# A nanobody against a MIP18 family-like protein, mutation by mutation

A glutamate on a loop near the target's N terminus stood out in the modelled site, gathering hydrogen bonds from both backbone and side chains of the nanobody's CDR2. The target was a MIP18 family-like domain-containing protein from Oligohymenophorea, and the sequence used may be just one domain of it.

Target sequence: MQNIIDDIYYIIYNIRDPEIPQTLGQLDVIQKEFINIEGSRITIYWKPTVKHCSFALQIALSIRVKLSQELLNYKSYKIHIIVKDNLHNQKSQIDKQVNDKERYLAAMENEYLMNFINQLIN

Starting nanobody (VHH): QVQLQESGGGLVQPGGSLRLSCAASGFTFSDYQMSWVRQAPGEGREWVSSISGSGRLKIYADSVKGRFTIARDNVKNTLYLLMDSLKSDDTAVYYCARIDSPSEIDSWGQGTQVTVSS

The two are predicted to dock like this:
Amino acid sequence: MQNIIDDIYYIIYNIRDPEIPQTLGQLDVIQKEFINIEGSRITIYWKPTVKHCSFALQIALSIRVKLSQELLNYKSYKIHIIVKDNLHNQKSQIDKQVNDKERYLAAMENEYLMNFINQLIN
Amino acid sequence: QVQLQESGGGLVQPGGSLRLSCAASGFTFSDYQMSWVRQAPGEGREWVSSISGSGRLKIYADSVKGRFTIARDNVKNTLYLLMDSLKSDDTAVYYCARIDSPSEIDSWGQGTQVTVSS
């Protein structure tokens, strides 16, 4: 029996890093231990490779977009995508932009962001 | 303290080519995604192209794909835009921009004028 943590992990494992020619799973940016489930609430922590990574929002949005495309019953969950600990200089801004529905839907209308995200998830 | 200085613009005929440069200083250039953004008279800013810090990922607006090439030299701290097959619609001031968080230009230069005239 495959659980939802495994489903989430393998969906986001293959998202590509914009700088290093490896995936988020290969780089341990995401790990199964970083995925917490409490009822319908899912929290996914992730580790930027550097504190000042200028791609942190694209990476966080890529996680959300790929889950929205591939996770069965995605809309039934409340998904939070959180920079782990204080591992990014702009953690609070990134977390707000990727978790506030109005903000991440607006980001999905942005040609620059979606072109970037599509390079990472496909 | 971040400084971005564009150069290489000018007047060119349709079908012509130009190479824009942007000299960067005051920050660790290779850590940052860089973009070219342009603004035509009477219009808002239009995103043109972006490149990851390492240069491995390059993305283009549909309007320039196949004609423009973005590149960077992380030793010389310089960003480039190679523009081929120029059209009158490409007439604009071109800005070099540093991206901090993907939706945020946090620094840009004074711009360089590109004019494509028939």
């Amino acid at each position: 029996m495959q659980n939802i943590i495994d489903d989430i992990y393998y969906i986001i494992y293959n998202i590509r890093d914009p700088e290093i020619p490896q995936t988020l799973g290969q780089l341990d940016v995401i790990q199964k231990e970083f995925i917490n489930i409490e009822g319908s609430r899912i929290t996914i922590y992730w580790k930027p490779t550097v504190k000042h990574c200028s791609f942190a929002l694209q990476i966080a949005l890529s996680i959300r977009v790929k889950l929205s495309q591939e996770l069965l019953n995605y809309k039934s969950y409340k998904i939070h995508i959180i920079v782990k600990d204080n591992l990014h200089n702009q953690k609070s801004q990134i977390d707000k932009q990727v978790n506030d529905k109005e903000r991440y839907l607006a980001a999905m209308e942005n040609e620059y962001l979606m072109n970037f995200i599509n390079q990472l998830i496909n | 303290q971040v400084q971005l200085q564009e150069s290489g613009g000018g007047l060119v005929q349709p079908g012509g080519s130009l190479r824009l440069s942007c000299a960067a200083s005051g920050f660790t250039f290779s850590d940052y995604q860089m973009s070219w953004v342009r603004q035509a008279p009477g219009e808002g800013r239009e995103w043109v192209s972006s490149i990851s810090g390492s240069g491995r990922l390059k993305i283009y607006a549909d309007s320039v794909k196949g004609r423009f090439t973005i590149a960077r030299d992380n030793v010389k701290n310089t960003l480039y835009l190679l523009m081929d097959s120029l059209k009158s619609d490409d007439t604009a001031v071109y800005y070099c921009a540093r991206i901090d968080s993907p939706s945020e230009i946090d620094s840009w230069g004074q711009g360089t004028q590109v004019t494509v005239s028939s």

Numbering runs sequentially along each chain and follows no antibody scheme. The structures and effects on binding were all computed, so they are plausible estimates rather than measurements.

That glutamate, target E19, was held by binder G53, S54 and R56. On the target's helices, Y112 was surrounded by binder Q33, W47, S50 and I59, while target F55 lay against binder Q33 and S52. From CDR3, P102 rested on target L57. Each variant was made from the incumbent, the best design up to that point, and compared with it.

## S54N

S54N, in CDR2, was predicted to be neutral. The binder's serine had hydrogen-bonded to target E19 through its backbone and its hydroxyl. Asparagine kept the backbone bond, but its side chain simply packed against the glutamate. Meanwhile binder S52 gained contact with E19, and binder L57 with target F116 and Q119, which may have offset the lost bond. Serine was retained.

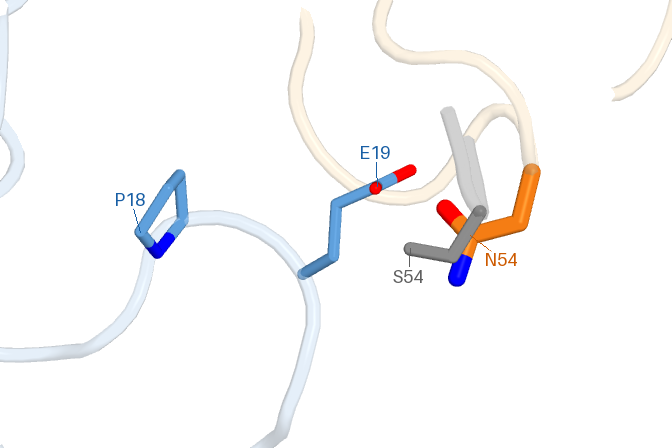
S54N beside target P18 and E19, with the old side chain in gray, the new one in orange and target residues in blue. The close-ups each come from a single predicted structure, whose polar contacts are dashed; some don't hold up in repeat predictions, and the text doesn't count them.

## I99V

Predicted binding was essentially unchanged by I99V in CDR3. Isoleucine only grazed target S54 and Y112, and valine, one carbon smaller, did the same, so there was probably little packing to lose. A hydrogen bond from binder R56 to the backbone of target E19 disappeared at no evident cost. The starting design remained the incumbent.

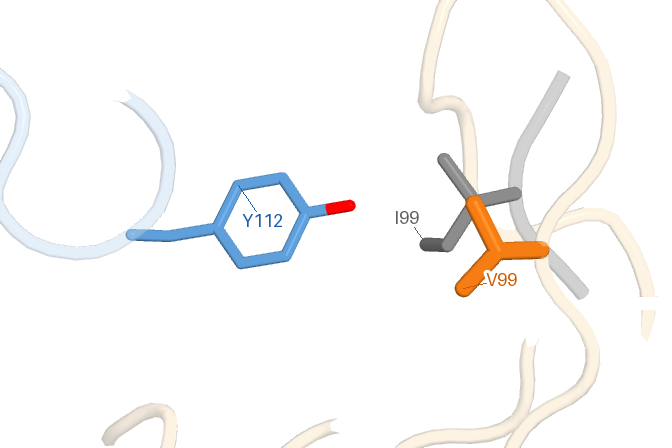
I99V, shown with target Y112.

## S103A

The CDR3 mutation S103A scored above the incumbent and was carried forward. Serine had been in marginal contact with target L57 and L113, and alanine brushed these as well as Q58 and Y112. Such light contacts hardly explain the gain, though a methyl group may suit the neighboring leucines better than a hydroxyl that needs a polar partner.

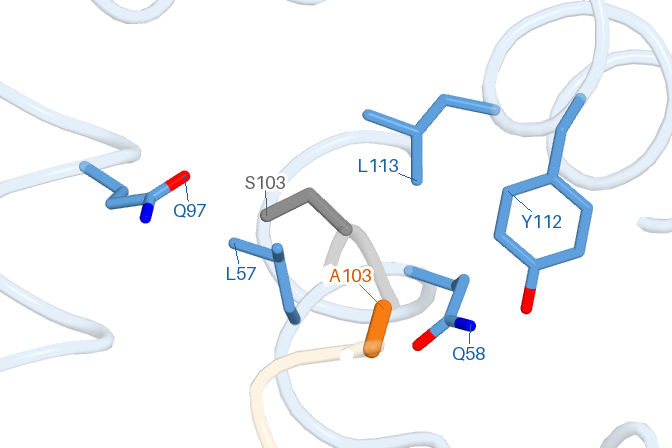
S103A among target L57, Q58, Y112 and L113.

## D100Y

The predicted effect of D100Y was negative. This CDR3 aspartate had skimmed target S54, and the much larger tyrosine managed only a glancing contact with target Q90. Elsewhere, binder K65 lost a hydrogen bond to target N115, while binder R56 gained one to the backbone of target P18. The ring may have disturbed the fit without adding useful packing, but the contacts gave no clear cause. Aspartate stayed.

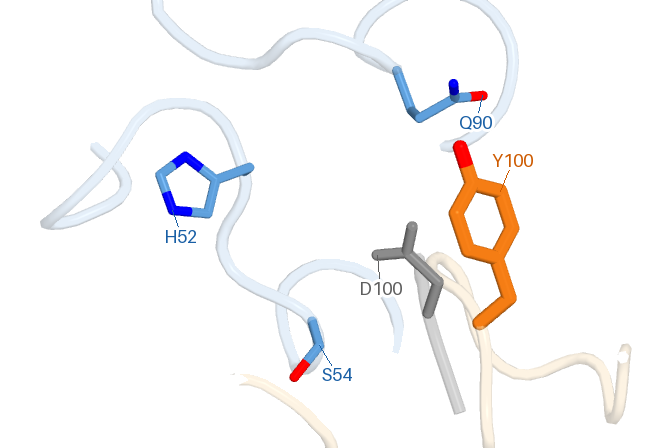
D100Y with target H52, S54 and Q90.

## S52H

S52H was predicted to be strongly deleterious. In the incumbent, this CDR2 serine hydrogen-bonded to target E19 and lay against target F55, bridging a loop and a helix. With histidine, the nanobody could not be placed reliably on the target, leaving no new contacts to interpret. An imidazole ring was probably too large for the space, and the mutation was dropped.

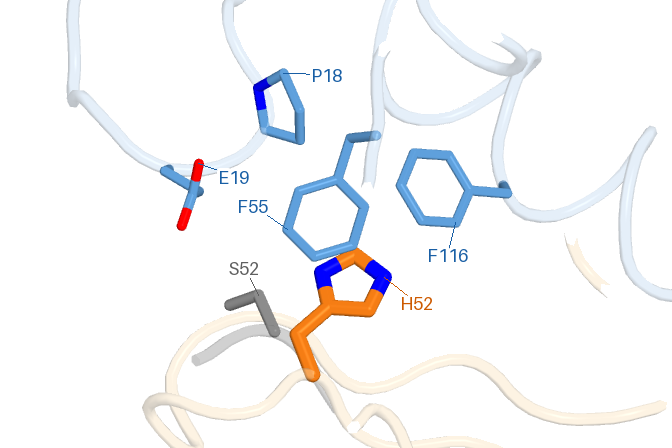
S52H with target P18, E19, F55 and F116.

## R56Y

Predicted binding improved with R56Y, in CDR2. Arginine had hydrogen-bonded to the backbone of target D17, E19 and I20 and rested on P21. Tyrosine exchanged those bonds for packing along E19, I20 and P21, plus a hydrogen bond to target R16. Its neighbors also engaged more closely: binder S52 bonded to the backbone of target P18, and binder S54 added packing on E19 and a bond to its backbone.

A flat ring with a polar tip seemed to match this proline-containing loop well, and removing a positive charge near target R16 may also have helped. The new incumbent carried Y56 and A103.

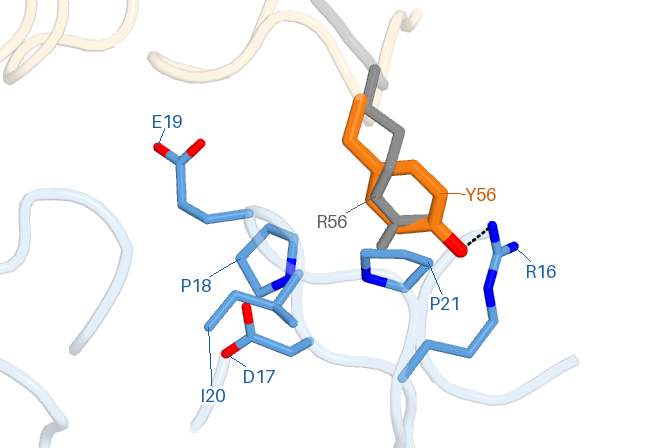
R56Y along the target loop from R16 to P21.

## Y56F and A103K

Together, Y56F and A103K scored far below the incumbent. Phenylalanine still covered target E19, I20 and P21 and added P18, but without a hydroxyl it lost the bond to target R16. Lysine made no consistent contact where alanine had lightly touched a patch including target L57, Y112 and L113. Binder S101 gained contact with target S54.

The missing hydroxyl, a long charged side chain near the leucines, or both could have been responsible. The pair did not separate these possibilities, and neither mutation was kept.

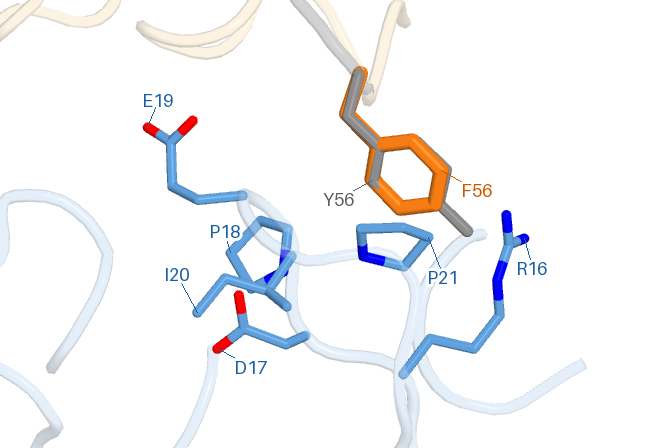
Y56F beside target R16, P18, E19, I20 and P21.

## I59L and A103N

The combination of I59L and A103N was computed to be highly unfavorable. Binder I59, in CDR2, had sat against target Y112, F116 and Q119, with A103 at the fringe of the interface. The double mutant gave no trustworthy binding arrangement. Leucine branches farther from the backbone than isoleucine and might have fitted the helix poorly, while asparagine returned a polar group to position 103. Neither could be blamed individually, and both were discarded.

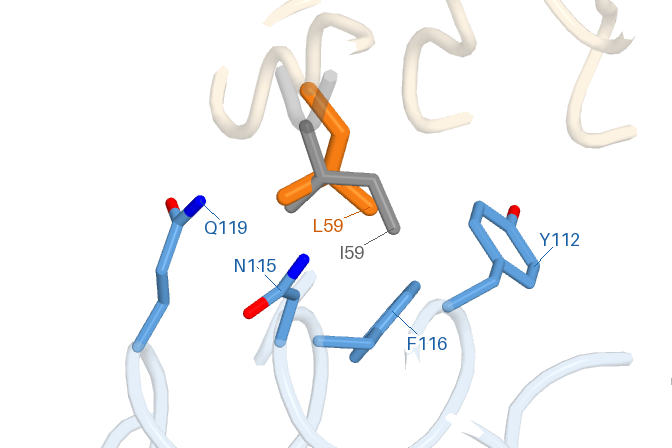
I59L with target Y112, N115, F116 and Q119.

## L57W

L57W sharply reduced predicted binding. The binder's CDR2 leucine had packed between P18 on the target loop and F116 and Q119 on the helix. With tryptophan, the position of the whole nanobody became uncertain. A broad, rigid indole probably could not be accommodated between those surfaces, so the incumbent kept its leucine.

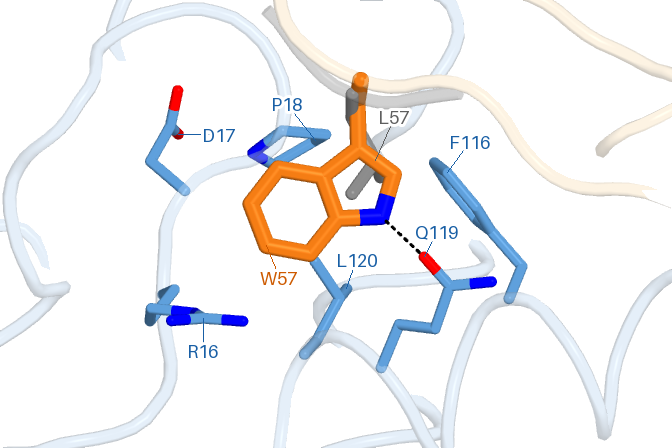
Binder L57W with target P18, F116, Q119 and L120.

## Y56K

Y56K had a strongly negative predicted effect and was not adopted. It removed the ring that lay along target E19, I20 and P21, together with the hydroxyl that bonded to R16, and no dependable complex emerged. Charge alone seemed an insufficient explanation, since arginine had been accommodated here. Lysine presumably offered neither tyrosine's packing face nor arginine's ability to span several backbone groups.

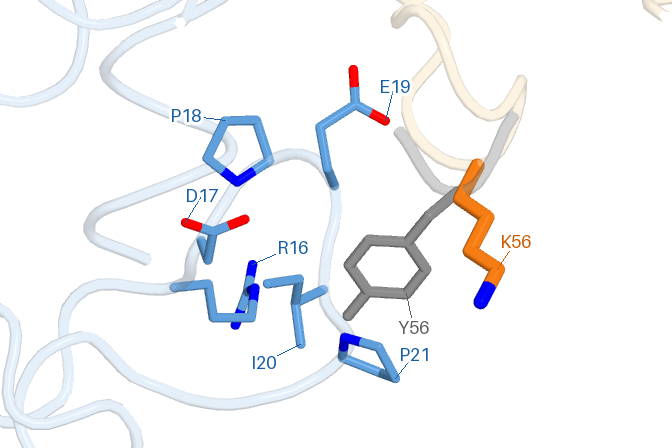
Y56K and target residues R16 through P21.

## S52G

The S52G variant scored below the incumbent. Binder S52 had been hydrogen-bonding to target E19 and the backbone of P18 while packing against F55. Glycine was left with only faint contact to E19 and F55, and a new contact between binder S101 and target S54 did not make up the difference. Smallness was apparently not enough: the hydroxyl seemed to matter, and glycine may also have loosened CDR2. Serine stayed.

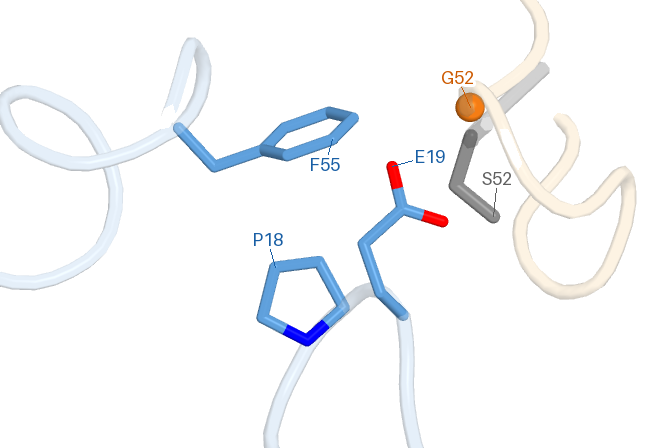
S52G near target P18, E19 and F55.

## S52W

S52W was computed to be very unfavorable and was set aside. The serine hydroxyl that bonded to target P18 and E19 was gone, and the variant could not be modelled on the target with any assurance. Taken with histidine and glycine, this suggested a tight polar niche beside target F55, where overfilling cost more than leaving a gap.

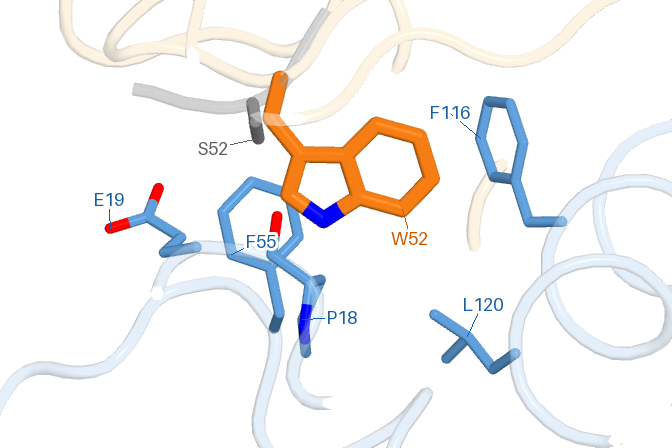
S52W with target P18, E19, F55, F116 and L120.

## S54N revisited

Made on the incumbent carrying Y56 and A103, S54N was predicted to be deleterious. Binder S54 by then packed against target E19 and bonded to both its side chain and its backbone. Asparagine kept only the bond to the glutamate's backbone. In addition, binder S52 lost its bond to target P18, and Y56 its packing on target I20.

The same mutation had been neutral in the starting design. Once CDR2 fitted the loop more closely, there was probably less room for a larger residue and more to lose. Serine was again retained.

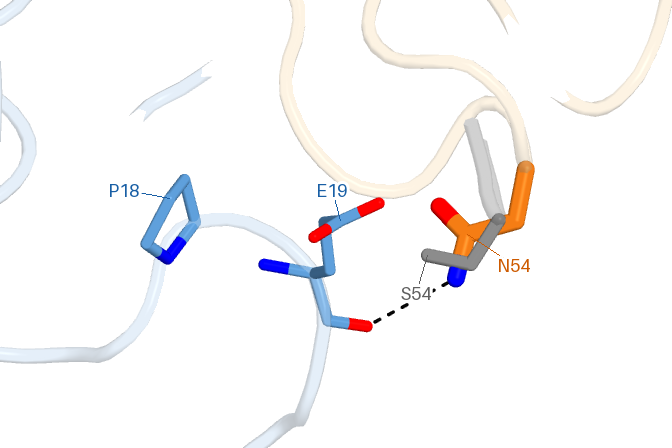
Binder S54N next to target P18 and E19.

## Y56H

Predicted binding was reduced by Y56H. Histidine held on to target P21 but lost the packing on E19 and I20 and the hydrogen bond to R16. Although aromatic and polar, it was probably too short to cover the loop and reach the arginine as tyrosine did. The incumbent was unchanged.

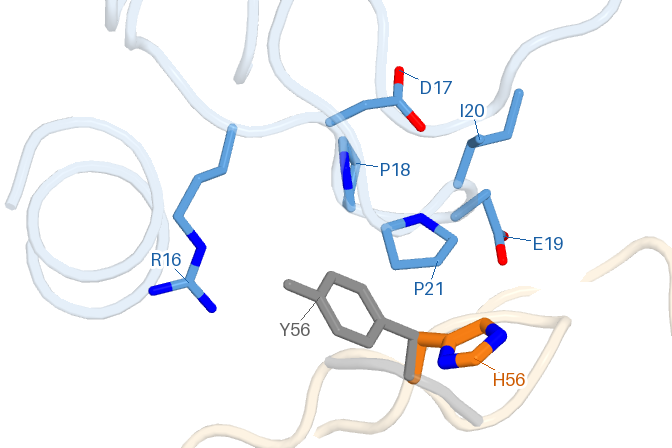
Y56H alongside the target's R16 to P21 loop.

## L57M

L57M was predicted to be beneficial and joined the incumbent. Methionine preserved the binder leucine's contacts with target P18, F116 and Q119 and extended to L120, while neighboring Y56 gained packing on target P18. An unbranched, flexible side chain could plausibly thread farther into this largely hydrophobic space. The contrast with tryptophan suggested that the site had room for length but little for width.

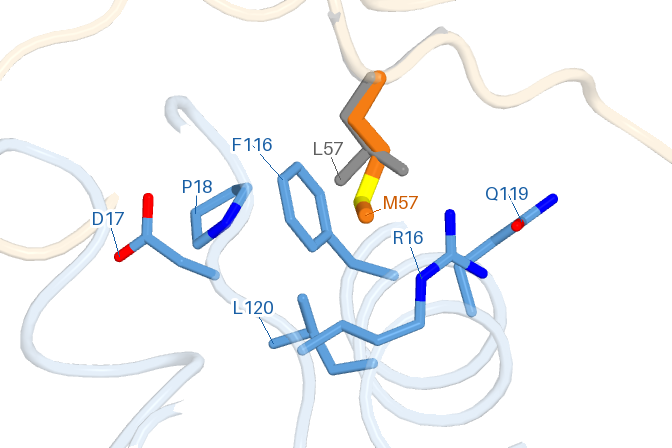
Binder L57M among target P18, F116, Q119 and L120.

## Q33A

Q33A, in CDR1, scored far below the incumbent and was rejected. Glutamine had packed against target F55 and Y112 and hydrogen-bonded to the tyrosine, whereas alanine reached only F55. The losses spread: framework W47 no longer packed on target E111, the backbone of binder D62 lost its bond to E111, and binder Y56 came away from target P18. The glutamine therefore seemed to help set the nanobody's overall position against the helix.

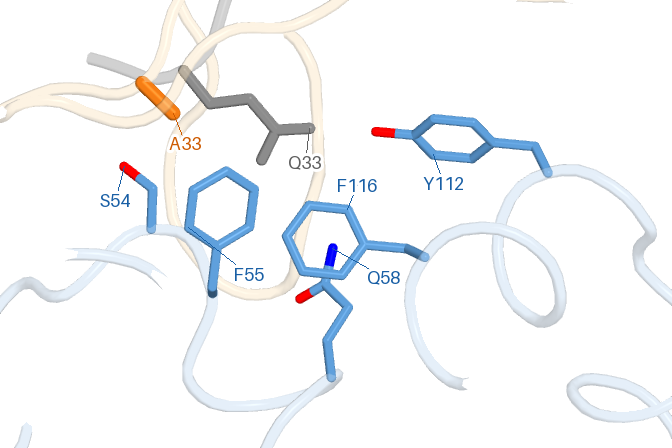
Q33A with target F55, Q58, Y112 and F116.

## Q33Y

For Q33Y, the predicted effect was strongly negative. Glutamine had fitted against the rings of target F55 and Y112, but with tyrosine in its place no reliable binding mode was found. Alongside the alanine result, this pointed to a need for a slender side chain long enough to hydrogen-bond to Y112. Glutamine was kept.

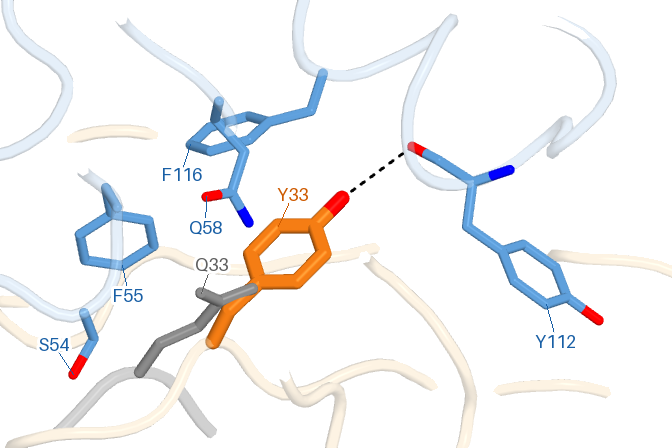
Q33Y shown with target S54, F55, Q58, Y112 and F116.

## S101D and P102M

The paired CDR3 mutations S101D and P102M were computed to be favorable. Serine had only skirted target C53, S54, H88, Q90 and I94, while aspartate packed against H52, H88 and Q90. Proline had rested on target L57 and Q93; methionine left L57, kept Q93 and added Q90 and I94.

A carboxylate may suit the histidines, although no hydrogen bond or salt bridge to them was seen. Methionine offered longer reach, and removing proline may have let the backbone adjust. Both mutations were carried forward, with their separate contributions unresolved.

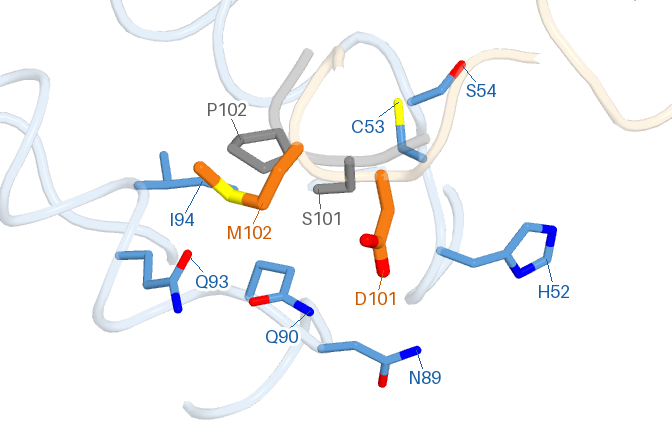
S101D and P102M with target H52, Q90, Q93 and I94.

## The resulting design

The best design combined R56Y, L57M, S101D, P102M and S103A. It scored far above the start, and its interface was predicted with confidence.

Final sequence: QVQLQESGGGLVQPGGSLRLSCAASGFTFSDYQMSWVRQAPGEGREWVSSISGSGYMKIYADSVKGRFTIARDNVKNTLYLLMDSLKSDDTAVYYCARIDDMAEIDSWGQGTQVTVSS

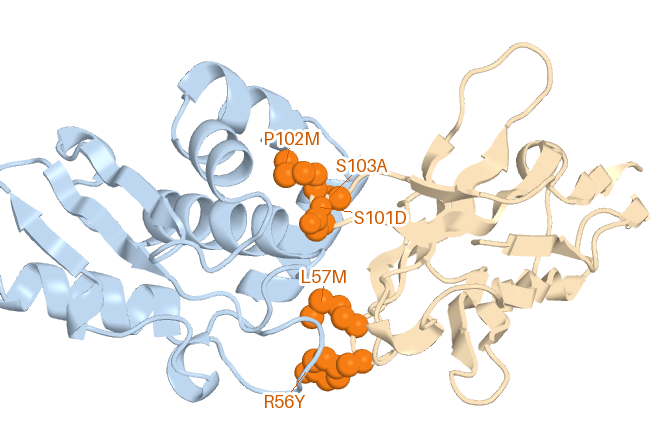
The whole final complex, with the target in pale blue, the binder in pale orange and side chains that differ from the start as orange spheres.

## What the predictions favored

At the target loop around E19, the predictions favored small CDR2 residues able to hydrogen-bond at close range: serines at binder positions 52 and 54, with the backbone of G53 between them. Tyrosine was preferred at 56, where it lay along the loop and bonded to target R16.

Against target F55 and the helix bearing Y112 and F116, they favored glutamine at binder position 33 and a flexible hydrophobic residue, methionine, at 57. Binder W47, S50 and I59 completed that surface, with D62 and K65 bonding to target E111 and N115, though none of these was varied alone. In CDR3, alanine was preferred at 103, and the pair D101 and M102 extended the interface toward target H52, H88, Q90 and I94.

The clearest things to avoid were rings at binder positions 33, 52 and 57, truncation at 33 or 52, and lysine or histidine at 56. Tyrosine at 100 was also disfavored, as were both pairs that put a larger polar residue at 103. Asparagine at 54 was tolerated at the start but disfavored once CDR2 lay closer to the loop, so a neutral prediction needed rechecking after its neighbors had changed.